# Shaping a nanobody against a Streptomyces Fic toxin

The binder covers a stretch of helices and loops where hydrophobic side chains lie among charged ones. This surface belongs to the toxin component of a Streptomyces Fic family toxin-antitoxin system, possibly just one domain of it, and the binder is a 119-residue nanobody.

Target: MTAQNLLALAGELPGDPACEDLSKLDAVLARPCARYLGREVCGTDWLKAAAMLETAVRLRPLEKHNDLFAWVIARVFLDMNGHWLDAPPEAALDLVSDSRHGRVTVPQIAARLRKWAAG

Starting binder: EVQLQESGGGLVQAGGSLRLSCAASGRTDSILAMGWFRQAPGKEREFVAEIIWVYGYTYYADSVKGRFTISRDNAKNTVYLQMNSLKPEDTAVYYCAADGADEFGPAYWGQGTQVTVSS

The two are predicted to dock like this:
């Protein structure tokens, strides 16, 4: 997944919102590859998707629709890895809101995402 | 929302080929990805193949890689699954699925089409 891919996804959102700071997209893309003390921080696709969701919803790279963008980034990342989600709309909104407000950690976001795996 | 209609299933001898189609209707301008899953009797539904609408990325389950090809016809909002070198273990109900960008909704699913591969 590349910065160009994230820009393409943003273009599919309502109103095609502009990205005002491309460095924020680089920060989102850096989360899946993060290492700490020689260890990979996000060892599963679920943890990688959760980290990208959290970073996008907190940094808000677009002029609008950043909550939906964060959700779409996580869904498409998981789709690319064969993990399609079937989440109720209200539960997805709650997860993104909890992530934006710091009420859940990356592992907790990942656990919620995994619960919604379609297959 | 989005409605999905599968077609092209049937009975075929091992080593044969089939082409499945999935036509999307309704609010198709928001679709980000389409894919195929399958479910054999008494088994859990499993991922088969997908295409990311925005940039044409394709991904396949290991069990079908090299034998199945997913493709798209944007003019008809239709996705195809070309299944070659079919094996009895490919026998299943095949489901089309779609993910969208404009809401926090679940994936959309078709009703399924039966594929039976005789030995």

Every structure and outcome here comes from computer prediction, with nothing measured at the bench. Each round mutates the template, meaning the best design so far, and is compared with it. Mutations always refer to the binder, whose residues are numbered sequentially rather than by an antibody scheme. CDR1, CDR2 and CDR3 are its three binding loops.

## The CDR2 edge and the CDR3 loop

Round 1. Does Y59F reduce the binder's predicted affinity for the target?

Prediction: Yes, it reduces it. In CDR2, Y59 rests against target N81 and G82. Phenylalanine removes only the hydroxyl, yet the variant has no reliable pose. That hydroxyl has no evident hydrogen bond to the target, so the contacts leave the loss unexplained.

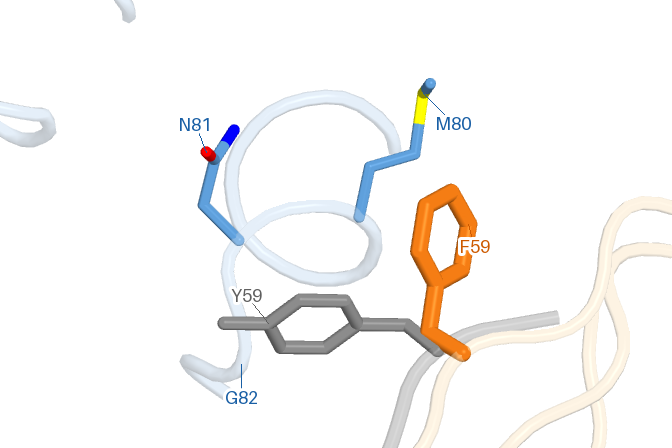
Y59F near target M80, N81 and G82, with the old side chain gray, the new one orange and target residues blue. These views use one predicted model apiece and draw its polar contacts as dashes; the text follows the consensus of the predictions, so the two can differ.

Round 2. If you tried E103G, what outcome would you anticipate?

Prediction: A large decline. E103 in CDR3 only grazes target L68, W71 and R75, but with glycine the model cannot place the binder confidently. Added flexibility may unsettle the loop.

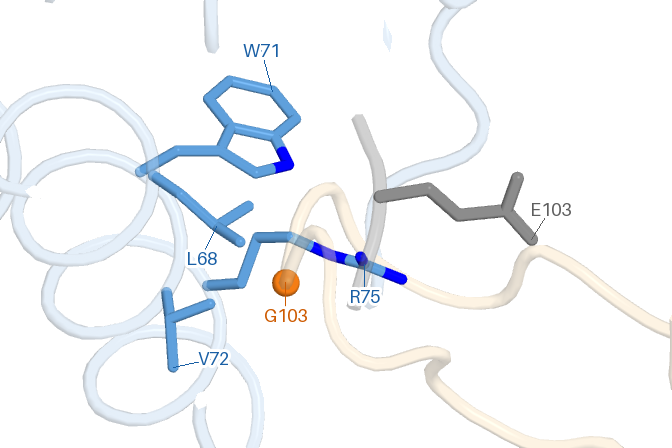
E103G overlaid on the template's pose, near target L68, W71 and R75.

Round 3. In the model, does G35E+Y55R+A98K+F104Y tighten or loosen the complex?

Prediction: It loosens it greatly, leaving no dependable pose. Charges arrive at G35 and A98, both beside target W84, and at Y55, which lies on target N5 and L9. F104 gains a hydroxyl in a mostly hydrophobic patch formed by target D67, L68, W71, A92, L93 and V96. Any of these could be costly.

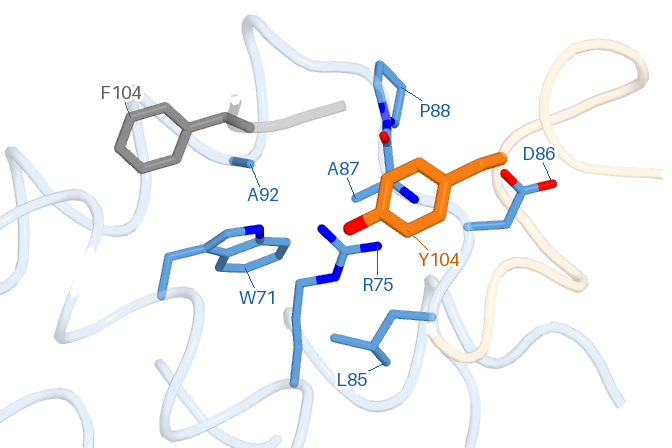
F104Y overlaid on the template's pose, near target W71, R75 and A92.

Round 4. Would L32F+V54L+D99G+F104L make the binder better?

Prediction: Probably not; it looks far worse. D99G removes a salt bridge to target R75 and packing against target W84. The other mutations reshape hydrophobic contacts, including L32 on target L9 and V54 on target A8. With the pose uncertain, no single cause stands out.

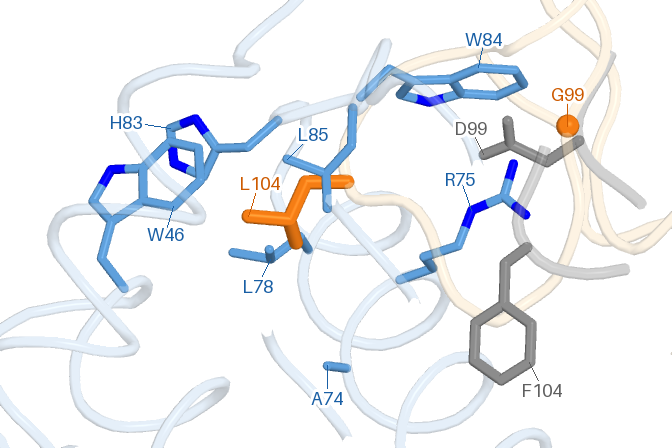
F104L and D99G overlaid on the template's pose, near target R75, W84 and L85.

## The loops facing the target's helices

Round 5. Is the L32W variant expected to bind better than, worse than or the same as the template?

Prediction: Worse. L32 in CDR1 fits against target L9, E12 and V72, whereas the tryptophan variant finds no convincing pose. The large ring may not fit there.

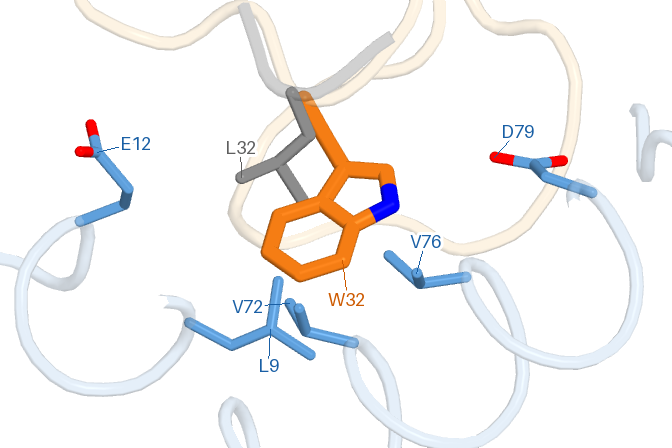
L32W overlaid on the template's pose, near target L9, E12 and V72.

Round 6. Does A33F lower the modelled affinity?

Prediction: Yes, it lowers it. The small CDR1 residue A33 touches target W84. Phenylalanine plausibly crowds that spot, and the binder's placement becomes uncertain.

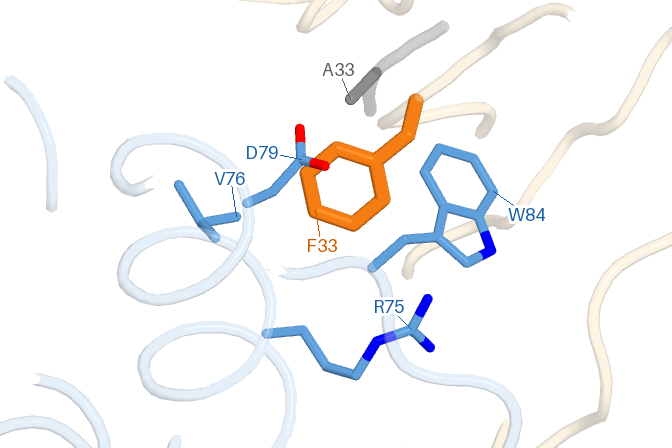
A33F near target R75, D79 and W84.

Round 7. What would you anticipate from E103T?

Prediction: Essentially no change, so the template stays. Threonine still brushes target L68 and W71. Binder R45 gains a salt bridge to target D86, while binder G100 loses a backbone hydrogen bond to target R75 and binder W109 leaves target A118. Read with round 2, this suggests that position 103 can spare its charge but not glycine's flexibility.

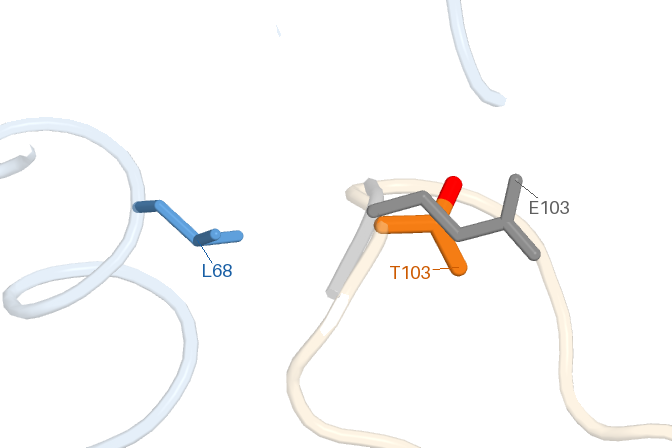
E103T beside target L68.

Round 8. Does Y55S+Y59R+F104L+G105T tighten or loosen the computed complex?

Prediction: It loosens it greatly, and no trustworthy pose emerges. The aromatic rings facing target L9, G82 and W71 all go, while G105, close to target R75, A87 and P89, gains a branched side chain. Lost packing and a stiffer CDR3 are both possible causes.

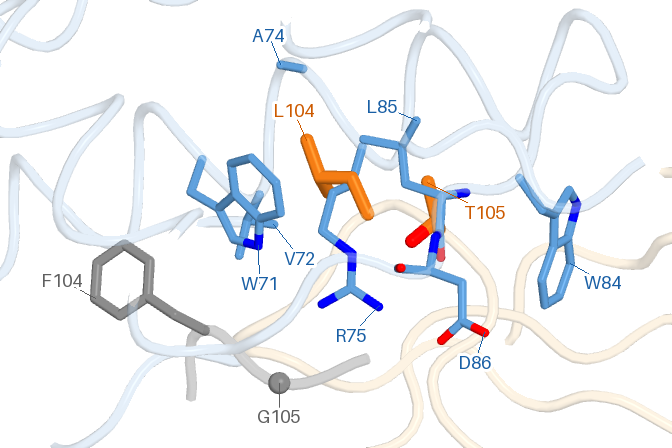
F104L and G105T overlaid on the template's pose, near target W71, R75 and D86.

Round 9. Would V54I make the binder better?

Prediction: Probably, yes, and it becomes the template. Isoleucine keeps this CDR2 position's contacts with target A8 and E12 and also reaches target L9, so the extra carbon seems to fill hydrophobic space. Elsewhere, binder F37 meets target A118, and binder I52 packs against target D79 as the like-charged binder E50 draws away.

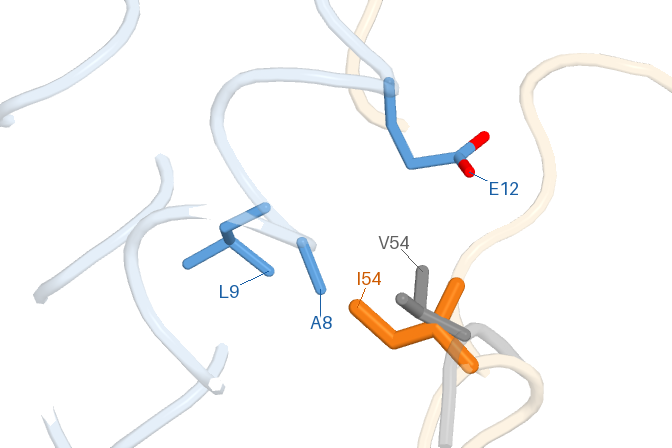
V54I with target A8, L9 and E12.

Round 10. Is L32N predicted to bind better, worse or the same?

Prediction: Far worse. The template's L32 lies against target L9 and E12, and with asparagine the pose is no longer reliable. Asparagine is about leucine's size but polar. Together with round 5, this points to a need for a hydrophobic side chain of moderate size.

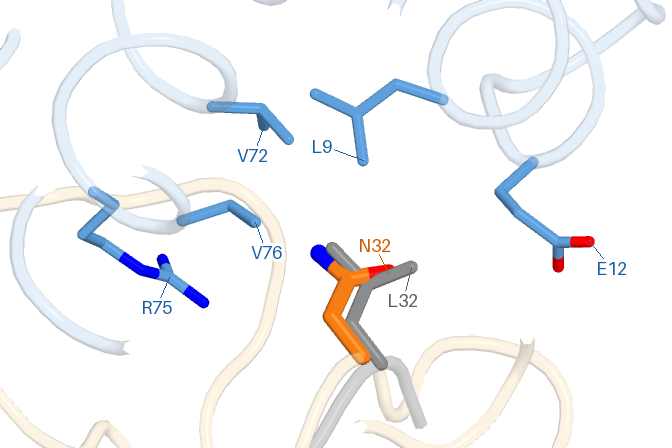
L32N overlaid on the template's pose, near target L9, E12 and V72.

## Around target D79 and W84

Round 11. Does A33T+Y59V+D99W+A107S reduce the predicted affinity?

Prediction: No, it raises it greatly, and this becomes the template. D99 had a salt bridge to target R75 but sat near the like charge of target D79. W99 instead hydrogen-bonds to D79 and spreads across target V72, R75, V76 and W84. T33 keeps alanine's contact with target W84 and also bonds to target D79.

S107, where alanine made only glancing contact, hydrogen-bonds to target R75, W84, L85 and D86. V59 shifts from target N81 and G82 to M80. There are costs: binder E50 returns toward target D79 and loses its bond to target W84, while binder R45 and F47 lose their holds on target A118 and G82. Better packing and new hydrogen bonds probably outweigh these, though no single mutation can take the credit.

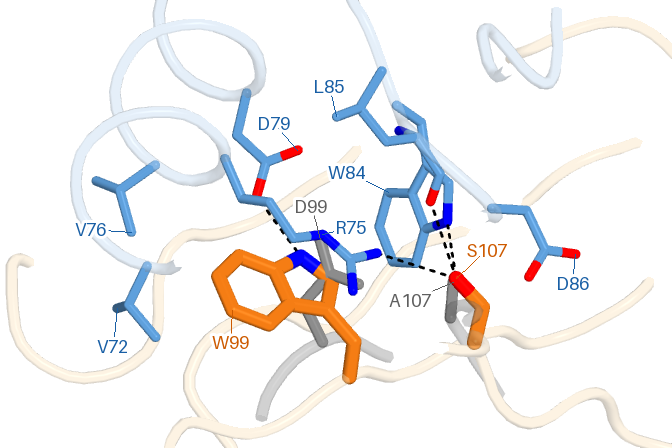
D99W and A107S with target V72, R75, D79, W84, L85 and D86.

Round 12. If you tried W53F, what would you expect?

Prediction: An improvement, which is carried forward. Neither ring at this CDR2 position touches the target consistently, so the effect appears indirect. The backbones of binder G105 and P106 gain hydrogen bonds to target A87 and R75, respectively. Binder W109 meets target A118, while binder S107 loses packing on target W84. The contacts do not reveal how the change spreads.

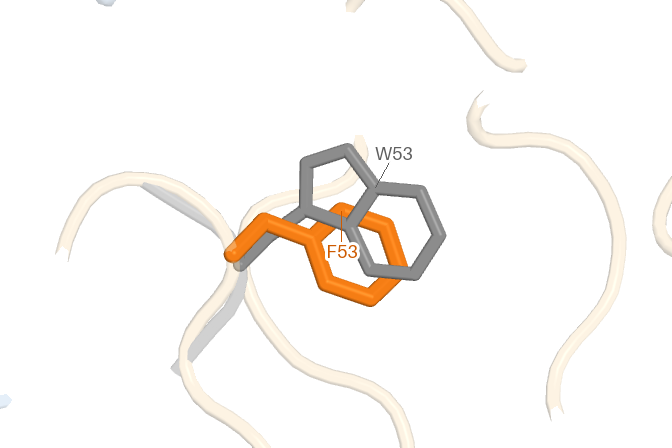
W53F, with no target residue close enough to be drawn.

## CDR3 and the surrounding interface

Round 13. In the model, does F104R tighten or loosen the complex?

Prediction: It loosens it greatly. F104 lies against target D67, L68, W71, L93 and V96, and the arginine variant has no settled pose. Even with D67 nearby, a positive charge seems a poor match for so hydrophobic a patch.

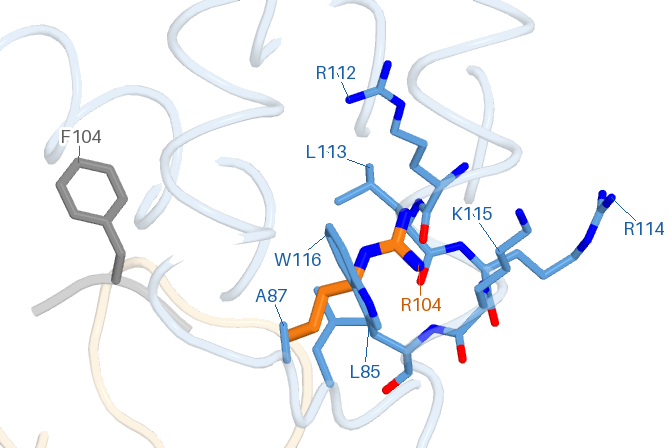
F104R overlaid on the template's pose, with target L85, A87 and R112 to W116.

Round 14. Would A98S make the binder better?

Prediction: Probably not; it looks unchanged, and A98 stays. Both alanine and serine only skim target W84, and the added hydroxyl finds no partner on the target.

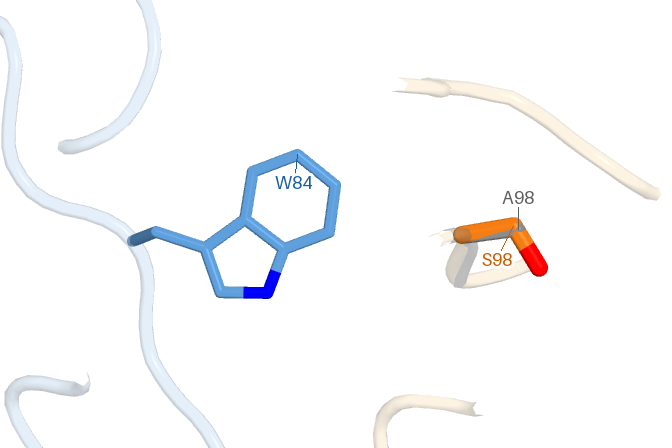
A98S beside target W84.

Round 15. Is M34R+W99A+G105M+S107K expected to bind better, worse or the same?

Prediction: Far worse. A99 gives up tryptophan's broad packing and its bond to target D79. K107 keeps the bond to target L85 but loses those to target R75, W84 and D86. M105 trades backbone hydrogen bonds for packing on target A87 and P89, while R34, like methionine, hardly reaches target W84. The CDR3 losses probably add up.

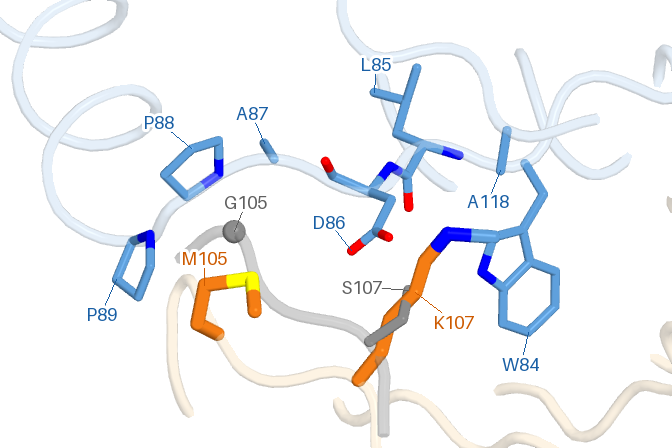
G105M and S107K near target W84, L85, D86, A87 and P89.

Round 16. Does T33Q+Y57F+V59L+A97Q reduce the computed affinity?

Prediction: Yes, it reduces it. Q33 loses threonine's bond to target D79, and F57 still touches target M80 but lacks the hydroxyl that bonded to its backbone. L59 slips off target M80, and Q97 loses alanine's contact with target W84. New contacts from binder F47 and E50 to W84 apparently do not compensate.

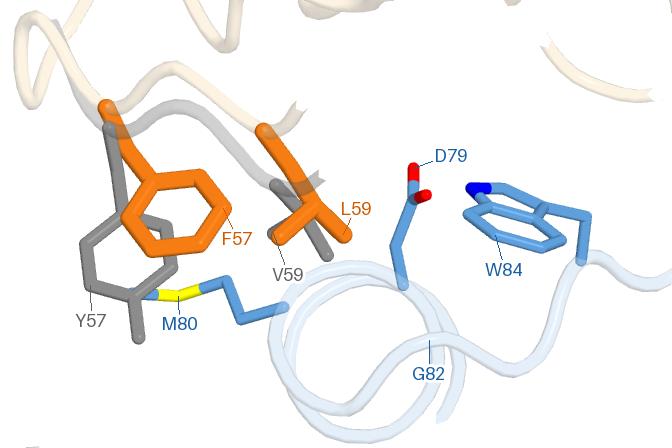
V59L and Y57F near target D79, M80, G82 and W84.

Round 17. What outcome would you anticipate for I52R+Y55F+A101V+S107G?

Prediction: A large decline, with no credible pose. Arginine puts a charge where I52 packs against target D79 and M80. Y55F removes the hydroxyl at a position bonded to the backbone of target N5, and S107G removes the one facing target R75 and W84. A101V adds bulk by target E12 and V72. Their effects cannot be separated.

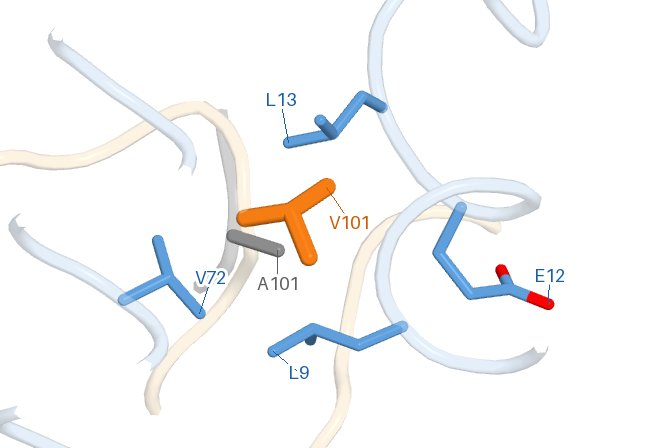
A101V near target L9, E12, L13 and V72.

Round 18. Does F104I tighten or loosen the modelled complex?

Prediction: Neither; it scores about the same, and F104 stays. Isoleucine covers the same patch and adds target A92, while binder A101 loses touch with target V72. Hydrophobic character appears to matter more than an aromatic ring. F104L appears only alongside other mutations, so leucine's own effect is unknown.

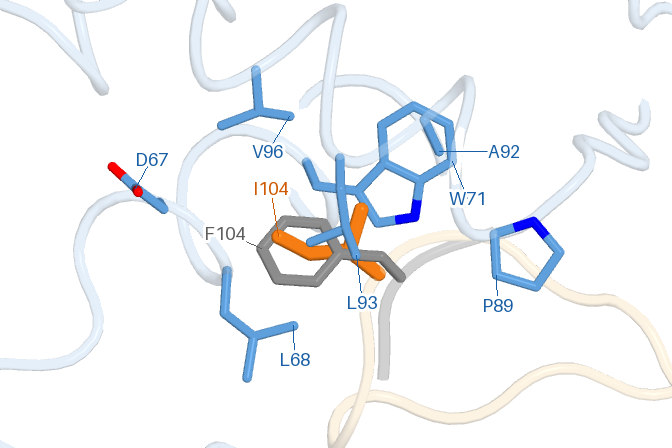
F104I with target L68, W71, A92, L93 and V96.

Round 19. Would G35E+E50S+W99N+E103D make the binder better?

Prediction: Probably not; it looks worse. S50 removes a negative charge near target D79, but E35 introduces another as it packs on target W84. N99 still touches target R75 and W84 but loses target V72, V76 and D79. D103, like glutamate, stays peripheral. Thinner packing and lost CDR3 hydrogen bonds to target R75 and A87 may explain the decline.

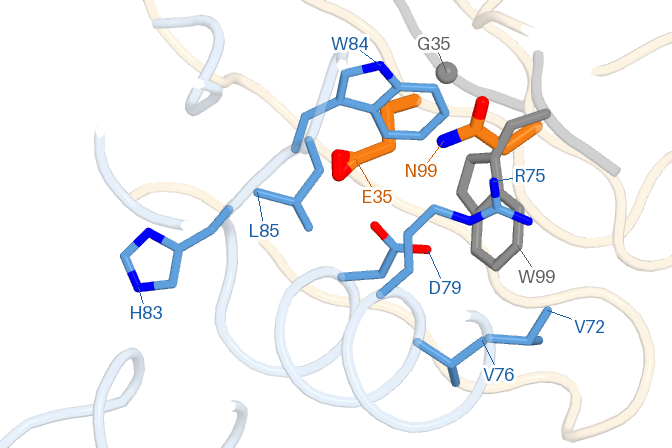
W99N and G35E near target V72, R75, V76, D79 and W84.

## What this surface asks of a binder

The best design is the template from round 12, which carries A33T+W53F+V54I+Y59V+D99W+A107S. It is predicted to bind far better than the starting nanobody, with a confidently modelled interface.

Final binder: EVQLQESGGGLVQAGGSLRLSCAASGRTDSILTMGWFRQAPGKEREFVAEIIFIYGYTVYADSVKGRFTISRDNAKNTVYLQMNSLKPEDTAVYYCAAWGADEFGPSYWGQGTQVTVSS

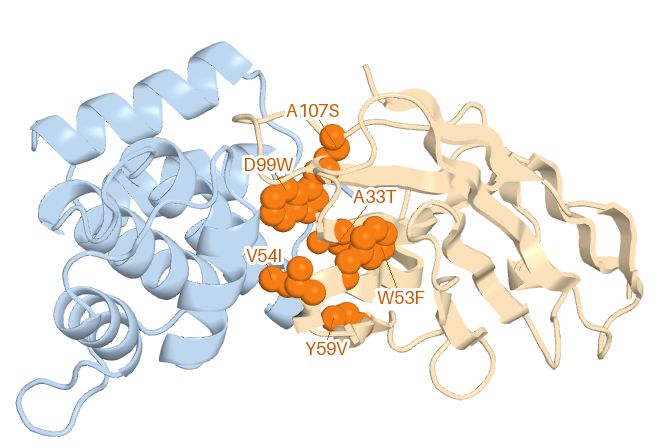
The final complex, with the target pale blue, the binder pale orange and side chains that differ from the start as orange spheres.

The predictions favor hydrophobic side chains against the target's helices: leucine at binder position 32 and isoleucine at 54 for target L9, and phenylalanine or isoleucine at 104 for the patch around target W71. Away from the contact surface, they prefer phenylalanine to tryptophan at 53.

Around target R75, D79 and W84, they favor uncharged hydrogen-bonding partners: a broad tryptophan at binder position 99, with small hydroxyl-bearing residues at 33 and 107. These are supported as a group, together with V59. The favored design also keeps binder Y55 and Y57 bonded to the target's backbone, and G105 and P106 bonding through their own.

The predictions argue against tryptophan or asparagine at 32, phenylalanine at 33 or 59, glycine at 103 and arginine at 104. Shrinking W99 also looks unwise, although that evidence comes only from combined mutations.